# Shaping a nanobody against the protein component of ribonuclease P

Our target is the protein component of ribonuclease P from Flavobacteriaceae, part of the enzyme that trims the leaders from precursor tRNAs. The site we are looking at spans helices, strands and loops, and mixes hydrophobic side chains with charged ones.

Here is the target sequence: MKLTYNKTEKLKSKKEIEALFLKGKSVSAWPLRLVYLKNEKTNKVGVSVSKRNFKLAVDRIRIKRLLREAYRLNKTFLKDNNIEGFSFMILYNNKEMPDFNLINSKVKTLFTKFNDQNSKVKE

And here is our starting binder, a nanobody of 117 residues: QLQLVESGGGLVQAGGSMRLSCAASGFISKYLVGWHRQAPGKQRELVAKILGSSTYYDDSVKGRFTISRDNTKNTVYLQMNSLKVEDTAVYYCAARLYSDGGFEPYWGQGTQVTVSS

Backbone model:
């Protein structure tokens, strides 16, 4: 089992990110939101923290690291449920600094909700 | 910081048309702007979005509603044609600045649209 977050898994293209937010759907598990869109490639995941809620870059970097770590620990859920070819953005929307246990729990909830919405529609 | 004010709602007969406006307090040209609606007893749902010249519509309104932007007036419009009773809702404008890290939207206060049979 690979618990990495490789460059090929990172959602960085401006065009792909724009398409994600224009056309994507979402699920919520406060304080997180998952935005997703089928991309016909491999799974790509980005993370985001609001500059409005966290003005110091060091705080945003710390939260982004927590989000990436939670993704790495939970990415096998995607493989185990035959989830392929999606662009994802994981958003942190609260103003308070989170701990890892909160982030990890909510990432699991987001992936479960994503799978529930997409397993019944996908044929 | 960005303030959004919706207007143009009211009462209209089924089959009629109405145009909603979302006026922004600042430059809106780089924002992803969306219209959402909330009917009584239901959750808020997306209706349409615009980013630059690109648009997206929920299937329930595709072909009937048109979202557009006037950057000189910092205003986004929702033209609603062939209105149905089920389009009755409070309509909300939402704007988010698409950038690395800032995706939570600013919301307006909403405008009521009531479609009578």
């Amino acid at each position: 089992m690979k618990l990495t977050y490789n460059k090929t898994e990172k959602l960085k293209s401006k065009k792909e990110i724009e398409a994600l937010f224009l056309k994507g759907k979402s699920v919520s598990a406060w304080p997180l939101r998952l935005v997703y869109l089928k991309n016909e490639k491999t799974n790509k995941v980005g993370v985001s923290v609001s500059k409005r809620n966290f003005k110091l870059a060091v705080d945003r970097i710390r939260i982004k690291r927590l989000l990436r770590e939670a993704y790495r620990l939970n990415k096998t859920f995607l493989k185990d449920n035959n989830i392929e070819g999606f662009s994802f953005m994981i958003l942190y929307n609260n103003k308070e600094m989170p701990d890892f246990n909160l982030i990890n729990s909510k990432v699991k909830t987001l992936f479960t909700k994503f799978n529930d919405q997409n397993s019944k529609v996908k044929e | 910081q960005l303030q959004l004010v919706e207007s143009g709602g009211g009462l209209v007969q089924a089959g009629g048309s109405m145009r909603l406006s979302c006026a922004a307090s600042g430059f809106i040209s780089k924002y992803l702007v969306g219209w959402h609606r909330q009917a009584p007893g239901k959750q808020r749902e997306l209706v349409a979005k615009i980013l630059g010249s690109s648009t997206y519509y929920d299937d329930s309104v595709k072909g009937r509603f048109t979202i557009s932007r006037d950057n000189t007036k910092n205003t986004v419009y929702l033209q609603m044609n062939s209105l149905k009773v089920e389009d009755t809702a409070v309509y909300y404008c939402a704007a988010r600045l698409y950038s690395d890290g800032g995706f939570e939207p600013y919301w307006g206060q909403g405008t009521q649209v009531t479609v009578s049979s």

Every structure and effect here is predicted, and none comes from measurement. Residues are numbered sequentially along each chain, without an antibody numbering scheme.

At the start, the binder's Leu32 in CDR1, Lys49 and Leu51 in CDR2, and Tyr98 in CDR3 meet the target helix carrying Ile17, Glu18, Phe21 and Leu22. More of CDR3 reaches the target's Ser50, Arg52 and Leu91. In each round, a script makes one replacement in the best design so far.

## Round 1: Tyr106Ile

We begin in CDR3 with Tyr106Ile, whose predicted interface is likely equal to that of the starting design. Tyrosine rests against the target's Arg52, while isoleucine only grazes it, which suggests that this contact contributes little. We keep tyrosine.

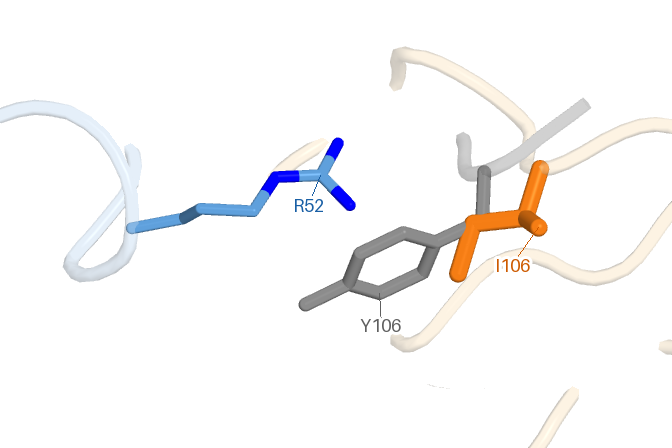
Tyr106Ile is shown beside the target's Arg52, with the old side chain in gray, the new one in orange and the target residue in blue. Throughout, dashed lines are the polar contacts of just the one model drawn; the description keeps to bonds found in a majority of the models.

## Round 2: Gly52Arg

The prediction flags Gly52Arg, in CDR2, as a gain in affinity. Glycine has no lasting contact with the target, whereas arginine forms a salt bridge with the target's Glu18. It also comes near the target's positively charged Lys14, but the attraction appears to outweigh that repulsion. We carry arginine forward.

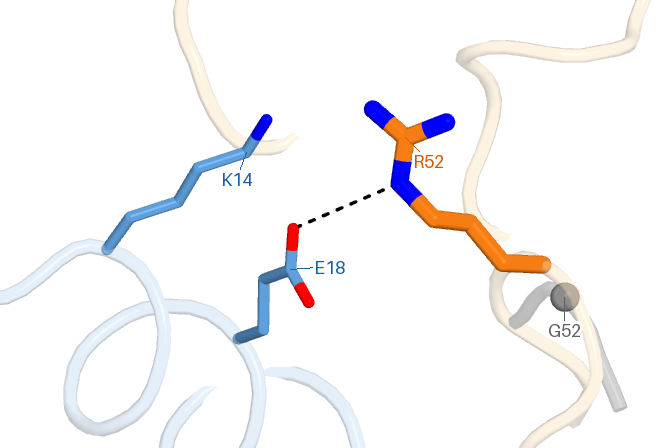
Gly52Arg appears with the target's Lys14 and Glu18.

## Round 3: Asp100Arg

After Asp100Arg, in CDR3, predicted affinity is reduced. Aspartate lies against the target's Lys51, so reversing its charge could set up a repulsion. That remains a guess, because the arginine variant cannot be placed reliably on the target. Aspartate stays.

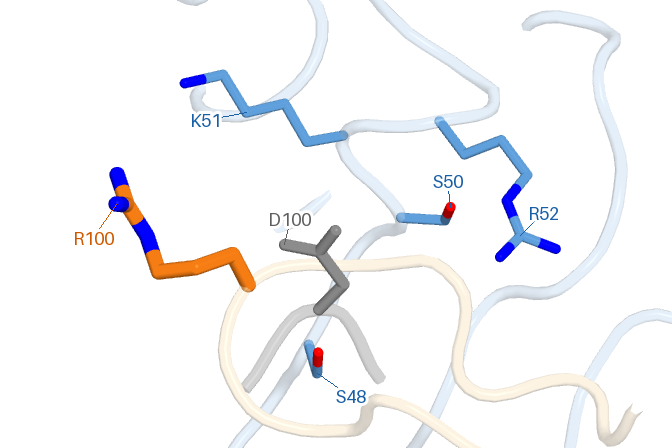
Here is Asp100Arg with the target's Ser48, Ser50, Lys51 and Arg52.

## Round 4: Asp100Glu

At the same position, Asp100Glu leaves predicted affinity about where it is. Glutamate keeps the negative charge on a longer side chain, but only brushes the target's Lys51. Taken with the previous round, this hints that charge matters more here than close packing. We stay with aspartate.

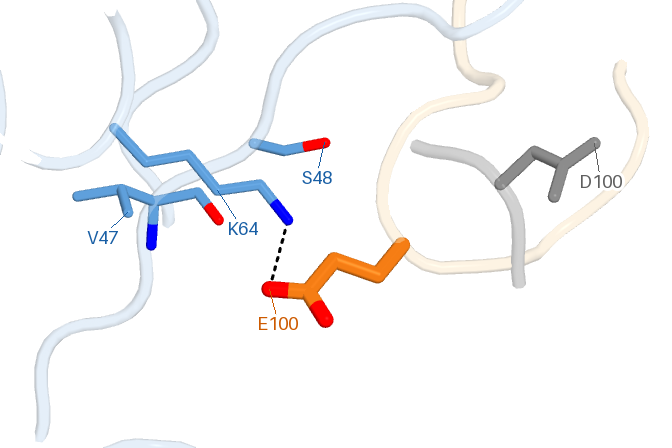
Asp100Glu is shown with the target's Val47, Ser48 and Lys64, with the old binder laid onto the new pose.

## Round 5: Lys49Met

The binder carrying Lys49Met, in CDR2, is predicted to underperform the best design so far. Lysine sits against the target's Leu22 and donates hydrogen bonds to the backbone of Phe21 and Leu22. Methionine has no amino group to make those bonds, a plausible reason for the loss, although its modelled pose is too uncertain to tell us. We keep lysine.

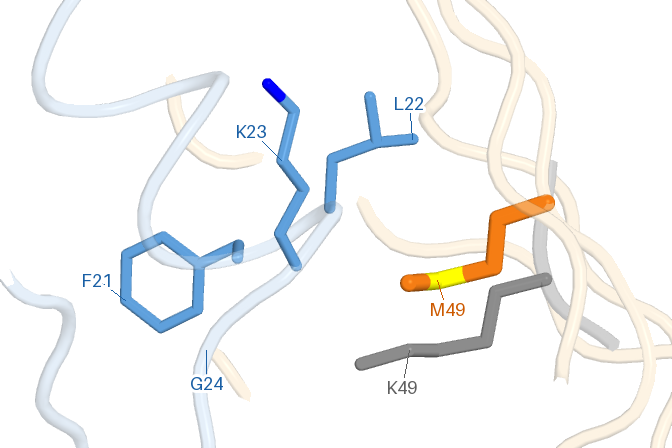
Lys49Met appears with the target's Phe21, Leu22, Lys23 and Gly24.

## Round 6: Arg52His

With Arg52His in the binder, the computed interface is likely on a par with the best design so far. The salt bridge to the target's Glu18 becomes a hydrogen bond, and the close approach of like charges at its Lys14 disappears. Histidine is usually neutral, so it may give up attraction and repulsion together. Arginine remains.

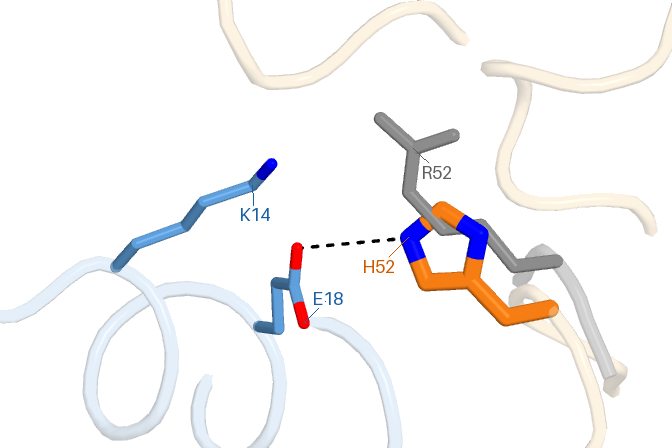
We see Arg52His beside the target's Lys14 and Glu18.

## Round 7: Arg52Lys

Arg52Lys is flagged as making little difference to predicted affinity. Lysine preserves the salt bridge with the target's Glu18, also lies against that residue, and remains near the target's Lys14. Either positive side chain seems able to serve here, and we continue with arginine.

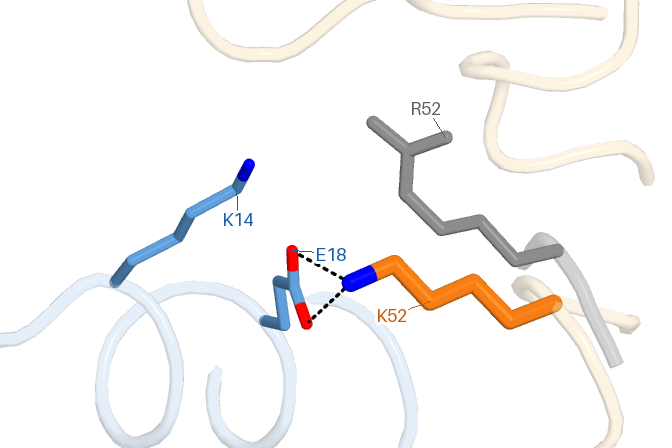
Arg52Lys is drawn with the target's Lys14 and Glu18.

## Round 8: Arg96Phe

After Arg96Phe, in CDR3, predicted affinity is greatly improved. Arginine has no stable partner on the target, while phenylalanine settles against the target's Phe21. An aromatic ring can cover that nonpolar surface without the cost of burying a charge.

The rest of the loop adjusts too. The binder's Asp100, Gly102 and Phe103 gain backbone hydrogen bonds to the target's Lys51, Ser48 and Asn93, respectively, while its Gly101 loses one to Ser48. The benefit may therefore come from both the ring contact and a better seated loop. We carry phenylalanine forward.

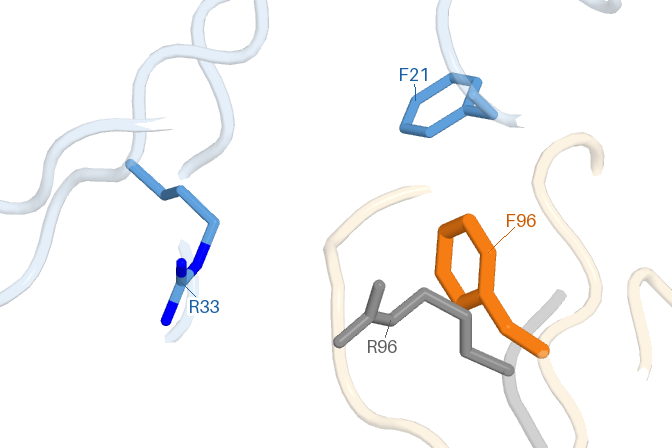
Here is Arg96Phe with the target's Phe21 and Arg33.

## Round 9: Arg52Asp

Back in CDR2, Arg52Asp weakens predicted affinity. The salt bridge is gone, and a negative side chain now sits near the target's negative Glu18. Relief from the repulsion with the target's Lys14 apparently does not compensate, suggesting that Glu18 is the more influential neighbor. We keep arginine.

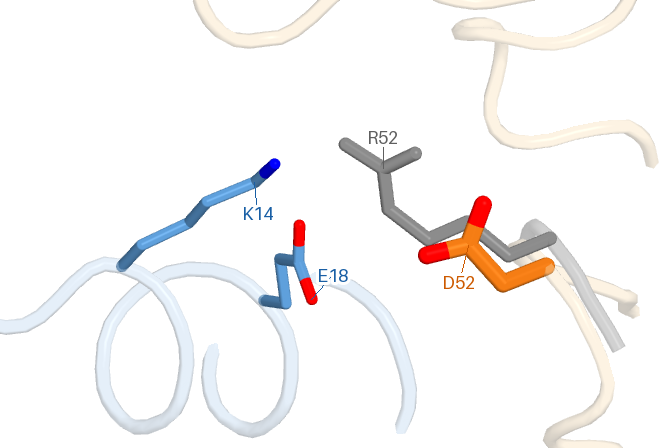
Arg52Asp appears beside the target's Lys14 and Glu18.

## Round 10: Ser99Asn

The binder carrying Ser99Asn, in CDR3, is expected to bind less well than the best design so far. Serine just skims the target's Lys51, and asparagine finds no consistent contact. Elsewhere, the binder's Lys49 loses its hydrogen bond to the backbone of the target's Leu22. These small changes do not clearly explain the result. Serine stays.

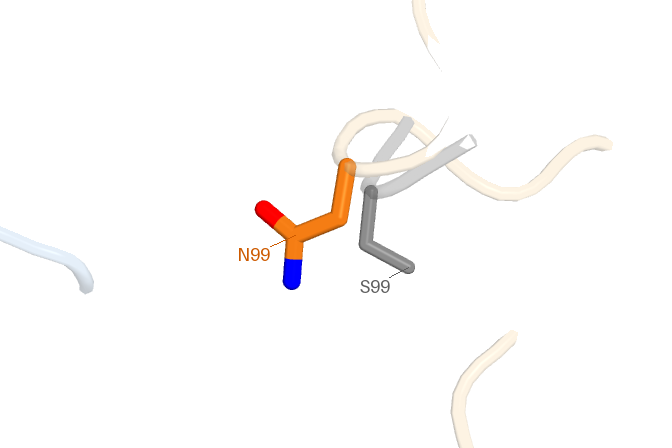
Ser99Asn is shown with no target residue close enough to be drawn.

## Round 11: Phe96Trp

With Phe96Trp, the modelled interface is likely as good as that of the best design so far. Tryptophan still lies against the target's Phe21, so there seems to be room for a larger ring. The binder's Phe103 loses contact with the target's Arg33, and its Glu104 loses a salt bridge to the target's Arg52, without an evident net cost. We retain phenylalanine.

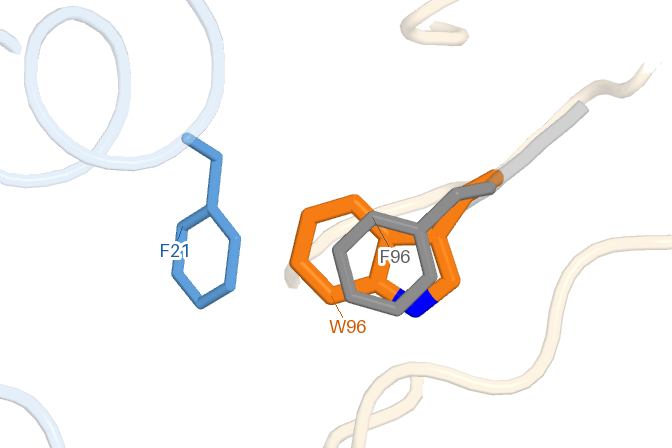
We see Phe96Trp with the target's Phe21.

## Round 12: Phe96Tyr

The prediction flags Phe96Tyr as a loss of affinity. Tyrosine does not hold the contact with the target's Phe21, and the binder's Gly102 and Phe103 lose their backbone hydrogen bonds to the target's Ser48 and Asn93. Other CDR3 contacts form, including one from Phe103 to the target's Phe21, but seemingly fall short.

Since tryptophan is tolerated, size alone is an unlikely cause. Perhaps tyrosine's hydroxyl is poorly accommodated in this nonpolar spot. Phenylalanine stays.

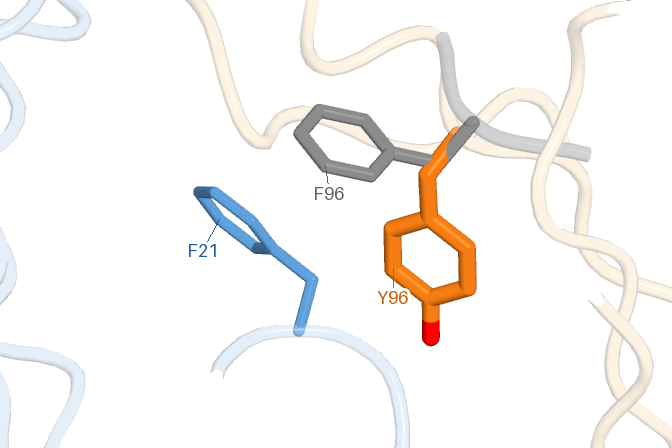
Phe96Tyr is drawn with the target's Phe21.

## Round 13: Tyr98Phe

After Tyr98Phe, in CDR3, predicted affinity is essentially unchanged. The hydrogen bond to the target's Glu18 goes, but the ring still covers the target's Ile17, Glu18 and Phe21. The binder's Phe103 trades some contacts, and its Lys49 loses the hydrogen bond to the target's Leu22. We can infer that the hydroxyl is dispensable, but with nothing gained we keep tyrosine.

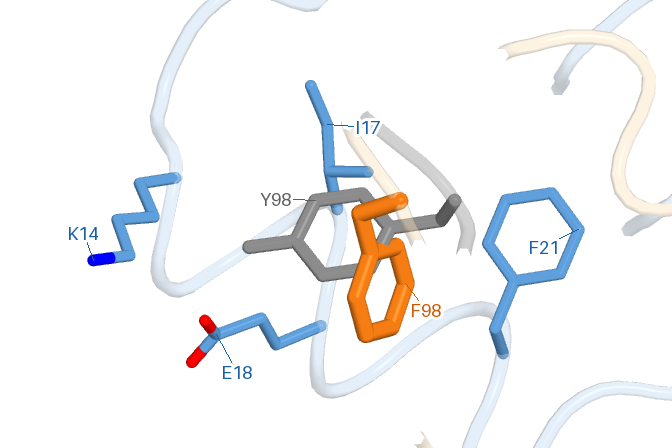
Tyr98Phe appears with the target's Lys14, Ile17, Glu18 and Phe21.

## Round 14: Gly102Asp

Further along CDR3, Gly102Asp greatly improves predicted affinity. Glycine offers only a backbone hydrogen bond to the target's Ser48. Aspartate nestles against the target's Lys51 and Arg60 and forms salt bridges with Arg60 and Lys64, placing a negative charge in a strongly positive patch.

The pose also shifts. The binder's Tyr98 exchanges packing against the target's Glu18 for Met89, and its Phe103 moves from the target's Arg33 to Ser48. The binder's Gly101 gains a backbone hydrogen bond with the target's Val49, while its Asp100 loses one with Lys51. The salt bridges are the likeliest source of the gain, though the new pose may contribute. We carry aspartate forward.

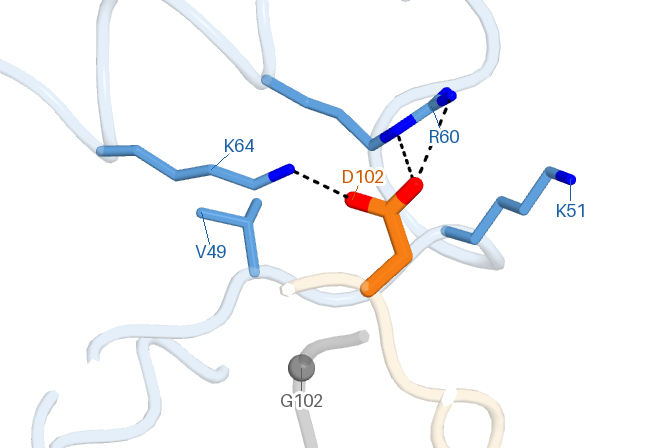
Gly102Asp is shown with the target's Val49, Lys51, Arg60 and Lys64, with the old binder laid onto the new pose.

## Round 15: Ser54Ala

The binder carrying Ser54Ala, in CDR2, is predicted to match the best design so far. Both small side chains make only glancing contact with the target's Leu22, so the serine hydroxyl probably does little at the interface. We leave serine in place.

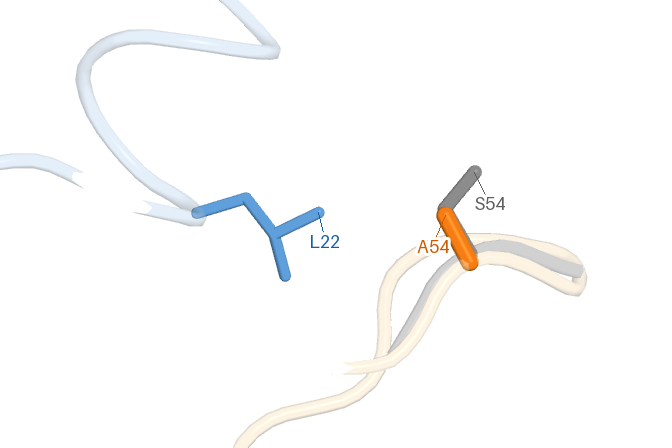
Here is Ser54Ala beside the target's Leu22.

## Round 16: Pro105Glu

With Pro105Glu, in CDR3, the computed interface is likely level with the best design so far. Glutamate keeps the backbone hydrogen bond to the target's Arg52 and adds a salt bridge with its Arg33. Among other changes, though, proline's packing against that Arg52 is lost, and the binder's Glu104 lifts away from the target's Lys51 and Arg52. Gains and losses may simply cancel. Proline stays.

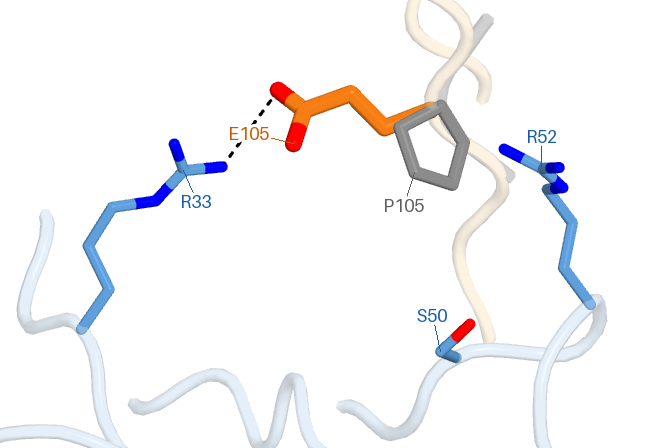
Pro105Glu appears with the target's Arg33, Ser50 and Arg52.

## Round 17: Arg52Glu

Arg52Glu, in the binder's CDR2, is flagged as a large loss of predicted affinity. As with aspartate, a salt bridge to the target's Glu18 gives way to neighboring negative charges. CDR3 changes too: despite some new contacts, the binder's Tyr98, Gly101 and Asp102 lose interactions with the target's Met89, Val49 and Arg60, respectively. Repulsion at one loop may be unsettling the other. We keep arginine.

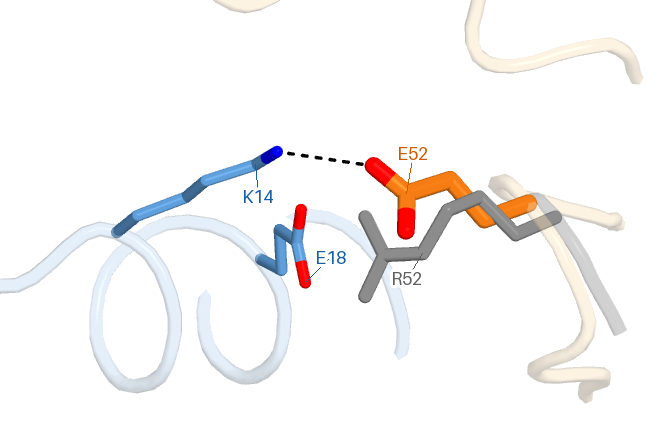
Arg52Glu is drawn with the target's Lys14 and Glu18.

## Round 18: Tyr56Arg

After Tyr56Arg, in CDR2, predicted affinity is sharply reduced. Both side chains lie against the target's Leu22 and Lys23, so the local contacts alone do not explain it, though a positive charge may suit those neighbors poorly. Over in CDR3, the binder's Asp102 loses its salt bridges to the target's Arg60 and Lys64 and meets Ser50 instead, which could account for much of the loss. Tyrosine stays.

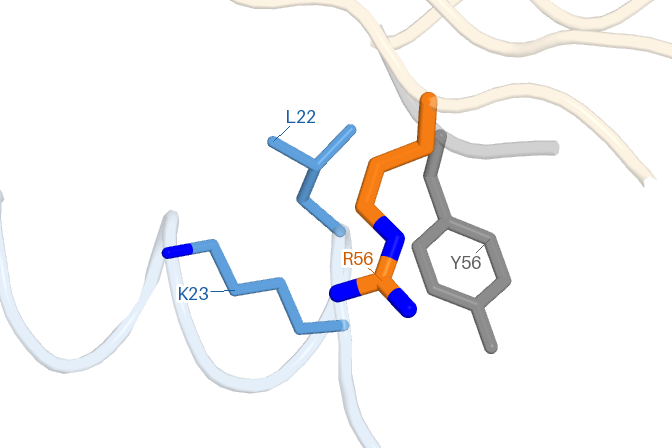
We see Tyr56Arg with the target's Leu22 and Lys23.

## The resulting design

The best design overall carries Gly52Arg, Arg96Phe and Gly102Asp. It is predicted to bind far better than the starting nanobody, and its interface is modelled with confidence.

Here is its sequence: QLQLVESGGGLVQAGGSMRLSCAASGFISKYLVGWHRQAPGKQRELVAKILRSSTYYDDSVKGRFTISRDNTKNTVYLQMNSLKVEDTAVYYCAAFLYSDGDFEPYWGQGTQVTVSS

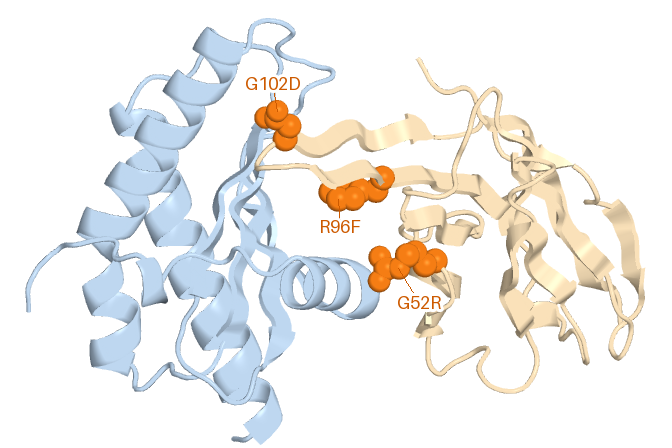
The whole final complex is shown with the target in pale blue, the binder in pale orange and the side chains that differ from the start as orange spheres.

## What this target wants from a binder

The predictions favor side chains matched to three distinct parts of the site. At binder position 52, they favor a partner for the target's Glu18, with arginine, lysine and histidine doing about equally well. At position 96, they favor phenylalanine or tryptophan against the target's Phe21. At position 102, they favor aspartate, facing the target's Arg60 and Lys64.

Around these, they favor keeping the binder's Lys49, Tyr56 and Ser99, and accept either acid at 100 and either tyrosine or phenylalanine at 98. The binder's Phe103 lies across the target's strands in the final model, though no round tests it. Positions 54, 105 and 106 each tolerate the one replacement tried.

The predictions steer us away from acids at binder position 52, arginine at 56 or 100, methionine at 49, tyrosine at 96 and asparagine at 99. Above all, they favor choosing charge locally, with a positive or hydrogen-bonding group by the target's Glu18, a nonpolar ring on its Phe21 and a negative group at its basic patch.